Interviewer: The target is the ribosome silencing factor from Desulfurella: MNEILNILCEKKIENIKIIDMRRIQVLFDYFIIGTSNSLNQSLACIDELDKLNAINHVESDDKGDWILIDTGSTIVHLFSESKRKEIDLEYLWKDMPIETFKCK

The starting design is a nanobody: QVKLEESGGGLVQAGRSLRLSCAASEHLSSFFMVGWFRQAPGKERESVAVILNRFGGISYADSVKGRFTISRDNAKKTLYLQMNSLKPEDTAVYYCAALELGSSDGFSWGQGTQVTVSS

The predicted pose of the binder on its target:
Amino acid sequence: MNEILNILCEKKIENIKIIDMRRIQVLFDYFIIGTSNSLNQSLACIDELDKLNAINHVESDDKGDWILIDTGSTIVHLFSESKRKEIDLEYLWKDMPIETFKCK
Amino acid sequence: QVKLEESGGGLVQAGRSLRLSCAASEHLSSFFMVGWFRQAPGKERESVAVILNRFGGISYADSVKGRFTISRDNAKKTLYLQMNSLKPEDTAVYYCAALELGSSDGFSWGQGTQVTVSS
């Protein structure tokens, strides 16, 4: 998970939240949610994660406003700011432990 | 856009059970997420029970764990919520919802069904 967070920070992904999903019976441990300002920024994150052999699956809407990166135990959601507010996964799982990750 | 229609709401005494149904126009397993939400008067809409189809899991609100059970019948395109040991605080309008990652509209919502639990 730390390698994933380091890549997101290096690529300037904003407002990174970690939702601990281990309390529920799902096939993964964490959501990571971050704001991406462009498709190119998101693709840069994907390229670095792929170099780590971390990616099982990538899924996206047509415009790249919501990109899901399945790394196995951690599911990364990269949103545009407007799409992040619209979907609001943080509110959906507000009963789960949520941590704000501060980049150095 | 998927069409969602809830049924099975009503007035029920505390401690009793209700079963909600949601008829969908598409197969439920094709969505990233399907679930039941509720909104009590003067409160924000909150999740009650959610199925994460892609990742194989079910999430319940802490307030309903052990009492409510979500299930789906994909062949019948129907989502269910079995509500046991109902309490007055479960009184709300209950909504069926679906979320597709590829959809520009985000969540699709039903019109809701009222559940009222009397003491």
């Amino acid at each position: 998970m730390n390698e994933i967070l380091n890549i997101l920070c290096e690529k300037k992904i904003e407002n990174i939240k970690i939702i601990d999903m281990r309390r529920i019976q799902v096939l993964f441990d964490y959501f990571i949610i971050g704001t991406s300002n462009s498709l190119n920024q998101s693709l840069a994150c994907i390229d670095e994660l792929d170099k780590l052999n971390a990616i099982n699956h990538v899924e996206s809407d047509d415009k790249g406003d919501w990109i899901l990166i399945d790394t196995g135990s951690t599911i990364v959601h990269l949103f545009s700011e407007s799409k992040r507010k619209e979907i609001d996964l943080e509110y959906l799982w507000k009963d789960m432990p949520i941590e704000t990750f501060k980049c150095k | 856009q998927v069409k969602l229609e809830e049924s099975g709401g009503g007035l029920v005494q505390a401690g009793r059970s209700l079963r909600l149904s949601c008829a969908a126009s598409e197969h439920l397993s094709s969505f990233f997420m399907v679930g039941w939400f509720r909104q009590a008067p003067g409160k924000e809409r909150e999740s009650v029970a959610v199925i994460l189809n892609r990742f194989g899991g079910i999430s319940y609100a802490d307030s309903v764990k052990g009492r409510f059970t979500i299930s789906r019948d994909n062949a019948k395109k129907t989502l269910y919520l079995q509500m046991n040991s109902l309490k007055p605080e479960d009184t709300a309008v209950y909504y069926c919802a679906a979320l597709e990652l590829g959809s520009s509209d985000g969540f699709s919502w039903g019109q809701g069904t009222q559940v009222t639990v009397s003491s």

Numbering each chain sequentially, how does the nanobody sit?

Designer: All structures and binding outcomes here are computed, not measured. The binder's CDR2 covers the target's I24, F28, L68, I75 and W93, and forms a salt bridge to target E59. CDR1 and CDR3 meet at the target's strand residue W66. Along the target's helical stretch, CDR3 hydrogen-bonds to K83 and E86, while the framework bonds to Y91 and rests against L92.

Interviewer: What does G102V do in CDR3?

Designer: It is predicted to bind worse. Glycine only grazes target D61, and valine adds just a brush with S60. Elsewhere, binder V50 gains target W93, but hydrogen bonds to target Y91 and E86 go, as does binder L52's contact with target F28. Those losses may outweigh the gain.

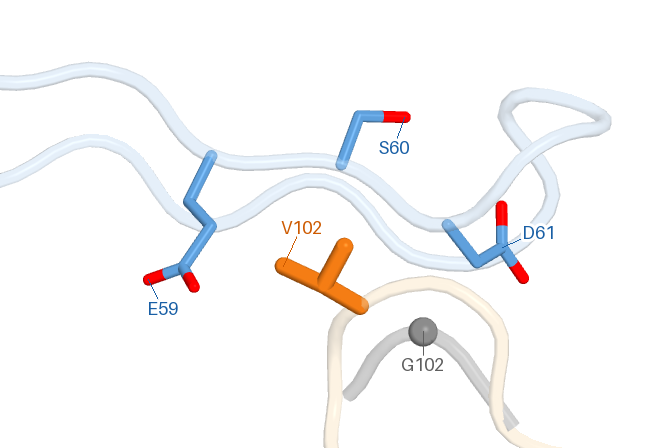
G102V near target E59, S60 and D61, with the old side chain gray, the new one orange and target residues blue. Dashes in these pictures mark polar contacts in a single prediction; a bond that most other predictions lack is treated as absent in the text.

Interviewer: And F32A+S59F+L101M, across the CDRs?

Designer: Predicted affinity falls sharply, and no reliable placement emerges. Originally, binder F32 and L101 both lie against target W66 and L68, and binder S59 meets target I24. Disturbing that shared nonpolar patch could be costly, but no single replacement can be blamed.

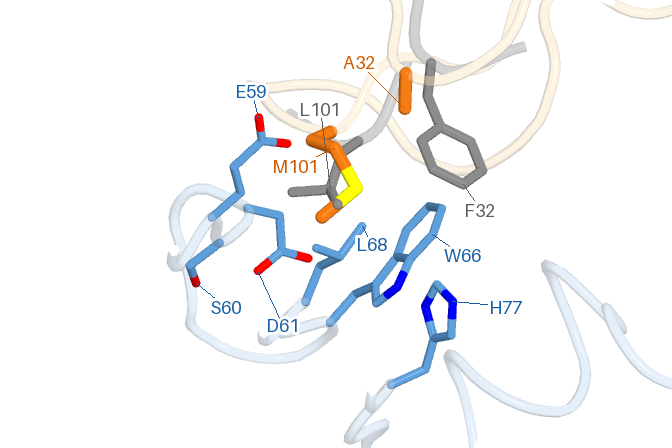
L101M and F32A with target E59, W66, L68 and H77.

Interviewer: What about R54L in CDR2?

Designer: It is far less likely to bind, by the model. Arginine hydrogen-bonds to target H57 and pairs with the negative E59. Leucine can do neither, which probably explains why its position on the target is uncertain.

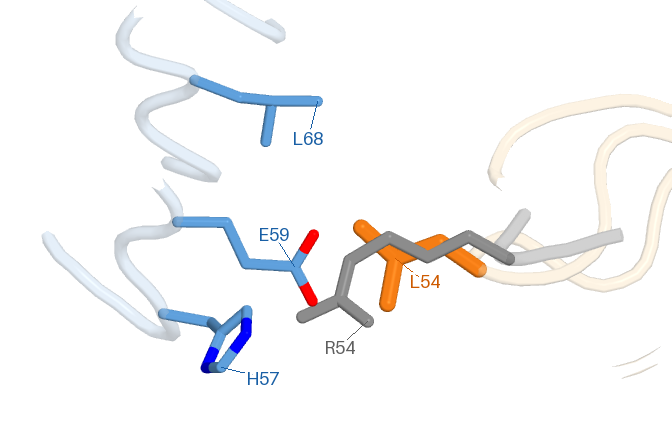
R54L beside target H57, E59 and L68.

Interviewer: How does F32A+L52Y+I58S fare?

Designer: Predicted affinity is much lower, with no dependable complex. Alanine removes the ring that meets target W66, L68 and H77. Tyrosine brings bulk and a hydroxyl where leucine fits against target F28 and W93. Binder I58 only skims target I24 to begin with, but the effects cannot be separated.

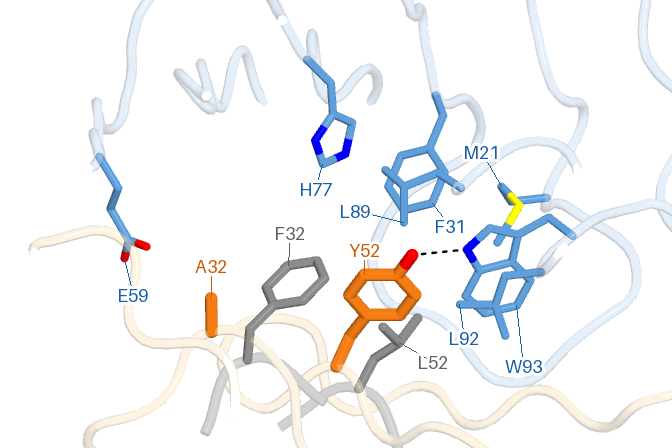
L52Y and F32A among target residues including F31, H77 and W93.

Interviewer: What happens with L99V in CDR3?

Designer: Predicted affinity falls. Leucine spans target W66 and I87, while the shorter valine reaches only W66. Binder F107 settles against I87 and binder V50 against target W93, apparently without making up for it.

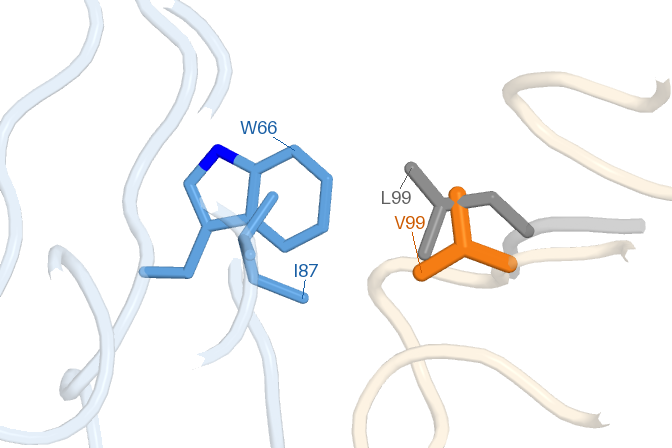
L99V with target W66 and I87.

Interviewer: And L52F+R54A+F107I?

Designer: This design is predicted to bind far worse and has no convincing placement. It enlarges the leucine beside target F28 and W93, removes the salt bridge to target E59, and changes a ring that hardly reaches target I87. Losing arginine is a plausible contributor, given R54L.

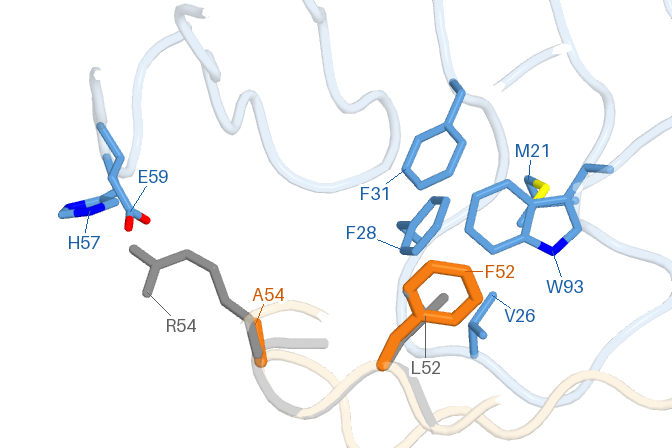
L52F and R54A, laid onto the earlier design's pose, near target F28, H57, E59 and W93.

Interviewer: What does L101K give?

Designer: Much lower predicted affinity, and no trustworthy arrangement. Leucine lies against target E59, S60, W66 and L68. Despite the nearby acid, a charged lysine probably suits the greasy W66 and L68 surface poorly.

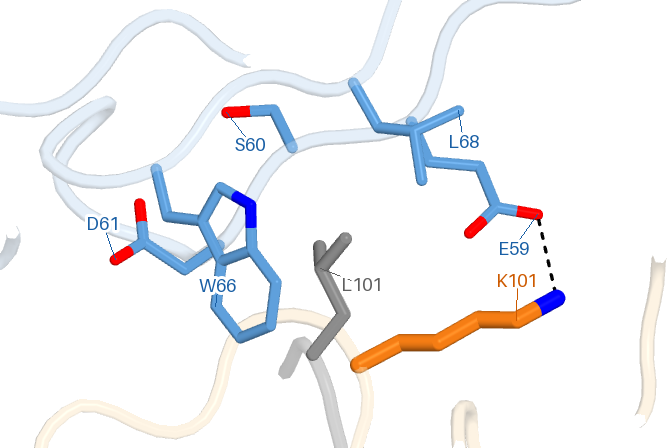
L101K with target E59, S60, D61, W66 and L68.

Interviewer: How about G106V, further along CDR3?

Designer: By the model, it is much less likely to bind. Glycine's backbone hydrogen-bonds to target E86, whereas the valine design finds no settled position. A branched side chain may crowd the helix or prevent the bend that glycine allows.

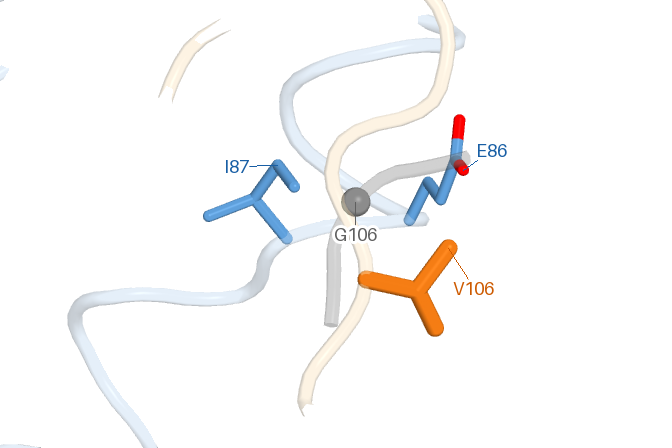
G106V next to target E86 and I87.

Interviewer: And L52F alone?

Designer: Predicted affinity drops steeply, again leaving the complex uncertain. The space leucine occupies against target F28 and W93 seems too tight for a ring, which also fits both combinations with an aromatic here.

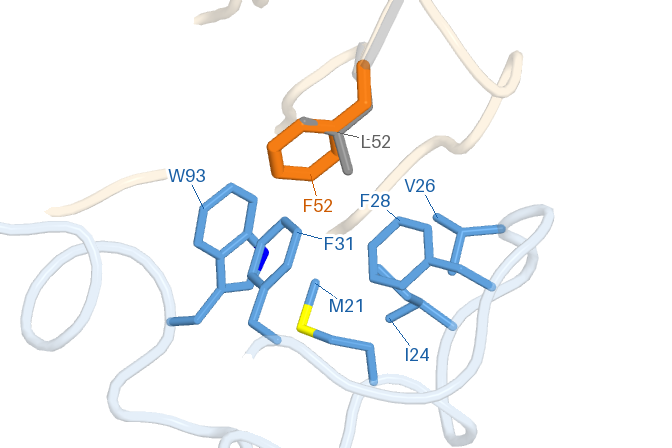
L52F, laid onto the earlier design's pose, near target V26, F28, F31 and W93.

Interviewer: What does F55I do in CDR2?

Designer: It is predicted to bind worse. Isoleucine keeps phenylalanine's contacts with target F28, L68 and I75 and adds target F31, while binder I58 gains a backbone bond to target Q25. The contacts don't explain the decline.

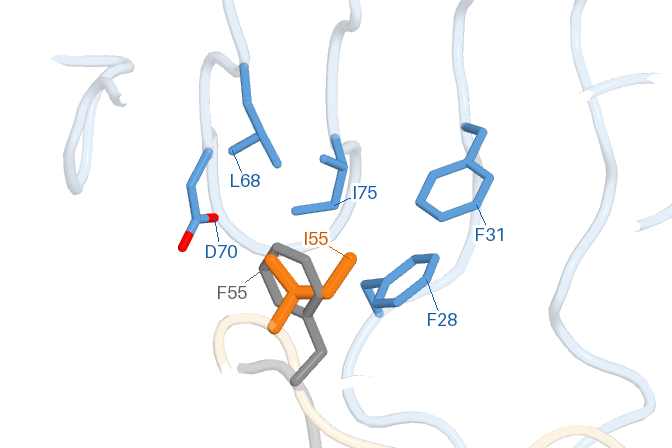
F55I among target F28, F31, L68 and I75.

Interviewer: And F55W?

Designer: Predicted affinity rises, making this the best design so far. Tryptophan keeps target F28 and I75, gives up L68, and reaches target V26 and F31. Its broad ring may fill this hydrophobic patch more fully, even though hydrogen bonds from binder E44 to target Y91 and binder G106 to target E86 disappear.

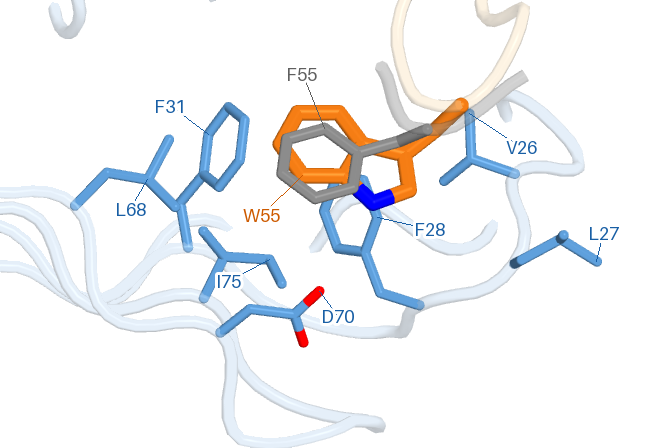
F55W among target V26, F28, F31, L68 and I75.

Interviewer: From there, what about W55Y?

Designer: It is predicted to bind much worse, so tryptophan stays. Tyrosine retains target F28 and I75 and hydrogen-bonds to target D70 and the L27 backbone, but loses V26 and F31. The new bonds may not repay the lost coverage and the cost of stripping water from a hydroxyl.

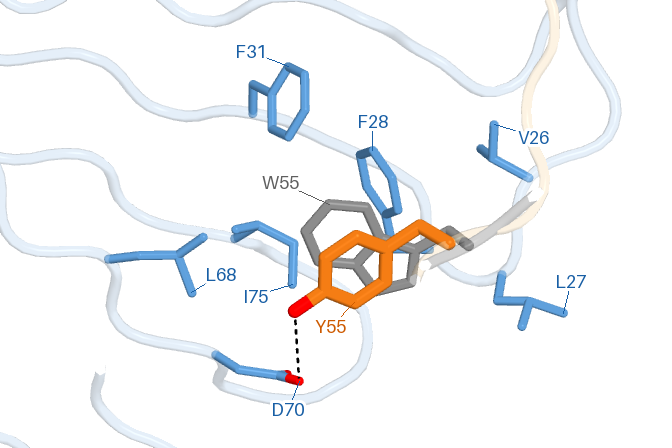
W55Y with target V26, L27, F28, F31, D70 and I75.

Interviewer: What does G102V do with W55 present?

Designer: Now predicted affinity is higher, and valine is carried forward. Both residues merely brush target S60, D61 and D62, so the contacts offer no explanation. Valine might steady the loop in this setting, but its earlier result shows that the effect depends on the surrounding sequence.

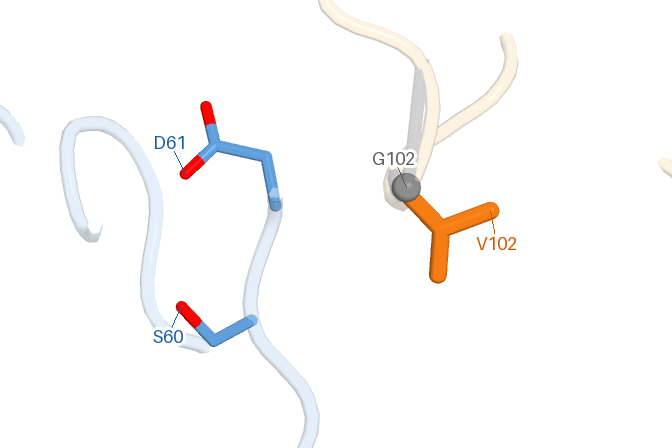
G102V beside target S60 and D61.

Interviewer: And F31S, in the binder's CDR1?

Designer: It is far less likely to bind, by the model. Neither residue holds a lasting contact with the target, so any cause is presumably indirect, perhaps through loop shape.

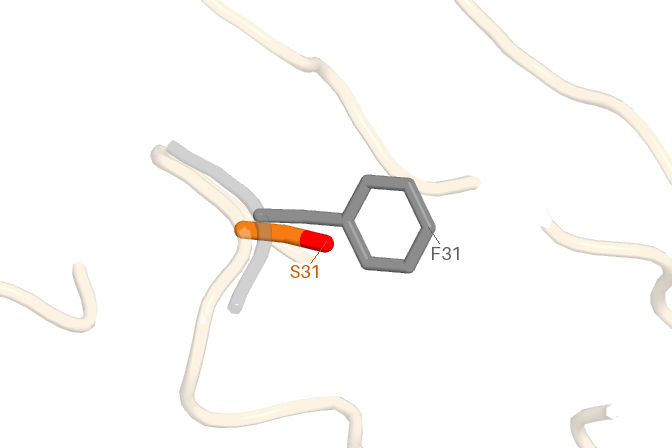
F31S in the binder, with no target residue close enough to draw.

Interviewer: How does M33T+E100R+F107W compare?

Designer: Predicted affinity is about unchanged, and the replacements are not kept. Binder F107 already meets target I87; tryptophan adds a hydrogen bond to its backbone and reaches target L92. Threonine loses most of methionine's contact with L92, and position 100 only grazes target W66 either way. Gain and loss may cancel.

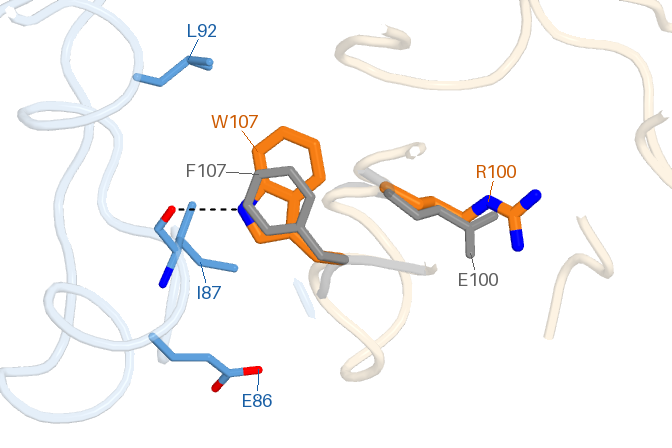
F107W and E100R with target E86, I87 and L92.

Interviewer: And F32V+E100R+F107W?

Designer: This is predicted to bind better and becomes the best design so far. Binder W107 makes the same contacts with target I87 and L92, and R100 stays marginal. Valine gives up phenylalanine's hold on target W66, L68 and H77. Meanwhile binder M33 shifts from target L92 to F31, binder W55 trades target V26 for L68, and binder L101 adds target D61. Binder D62 also leaves the like-charged target D95. That resettling may help, but no replacement earns the credit alone.

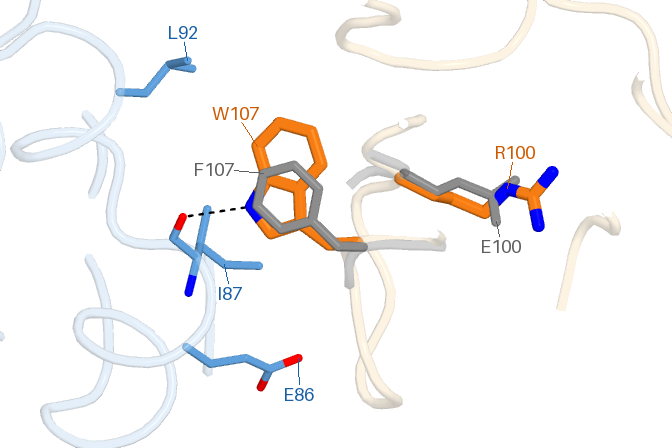
F107W and E100R near target E86, I87 and L92.

Interviewer: What does the binder's F31S do in this background?

Designer: Predicted affinity rises, and serine is kept. Position 31 still has no consistent target contact, though binder R54 now lies against target E59. The contacts don't account for the reversal; having valine next door may change how CDR1 responds.

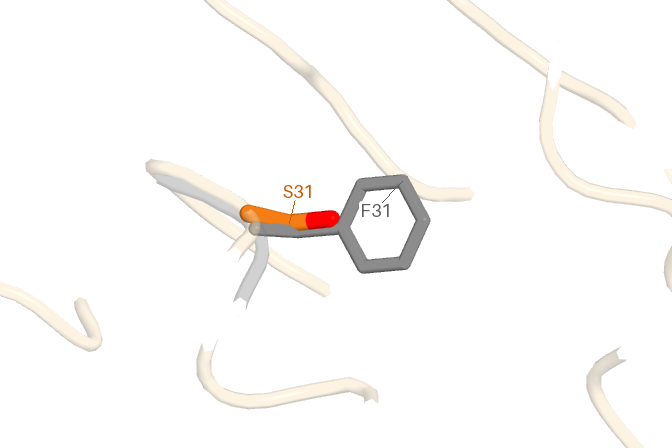
F31S in the binder's CDR1, with no target residue near enough to show.

Interviewer: Which design is best overall?

Designer: The one carrying F31S+F32V+F55W+E100R+G102V+F107W, which is predicted to bind far better than the start and has a confidently modelled interface: QVKLEESGGGLVQAGRSLRLSCAASEHLSSSVMVGWFRQAPGKERESVAVILNRWGGISYADSVKGRFTISRDNAKKTLYLQMNSLKPEDTAVYYCAALRLVSSDGWSWGQGTQVTVSS

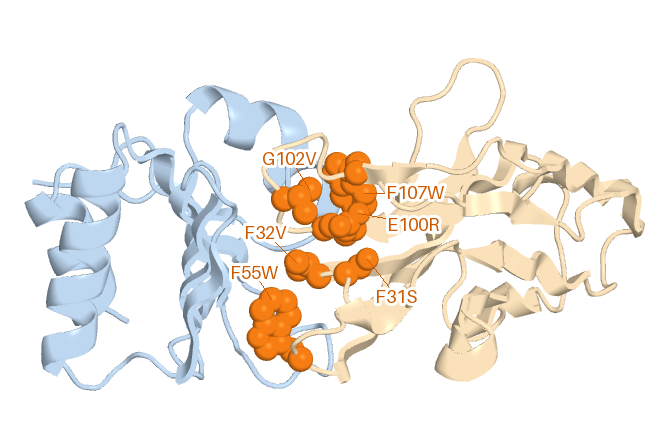
The whole final complex, with the target pale blue, the binder pale orange and side chains that differ from the start as orange spheres.

Interviewer: So what does this target want from a binder?

Designer: The predictions favor well-fitted nonpolar side chains with polar anchors around them. In CDR2, they favor tryptophan at 55, covering target F28, F31, L68 and I75 and bonding to D70; leucine at 52 against target F28 and W93; and arginine at 54 to pair with target E59.

In CDR3, they favor leucines at 99 and 101 over target W66, and glycine at 106, whose backbone bonds to target E86. The backbone of binder residues 102 to 104 engages target K83. Binder W107 and M33 join the framework's F37 around target L92, though their separate contributions are untested.

They disfavor a ring at 52, losing the charge at 54, isoleucine or tyrosine at 55, a shorter chain at 99, lysine at 101 and valine at 106. Binder V102 and S31 are favored only in some backgrounds, so such peripheral replacements deserve another look whenever the rest of the design changes.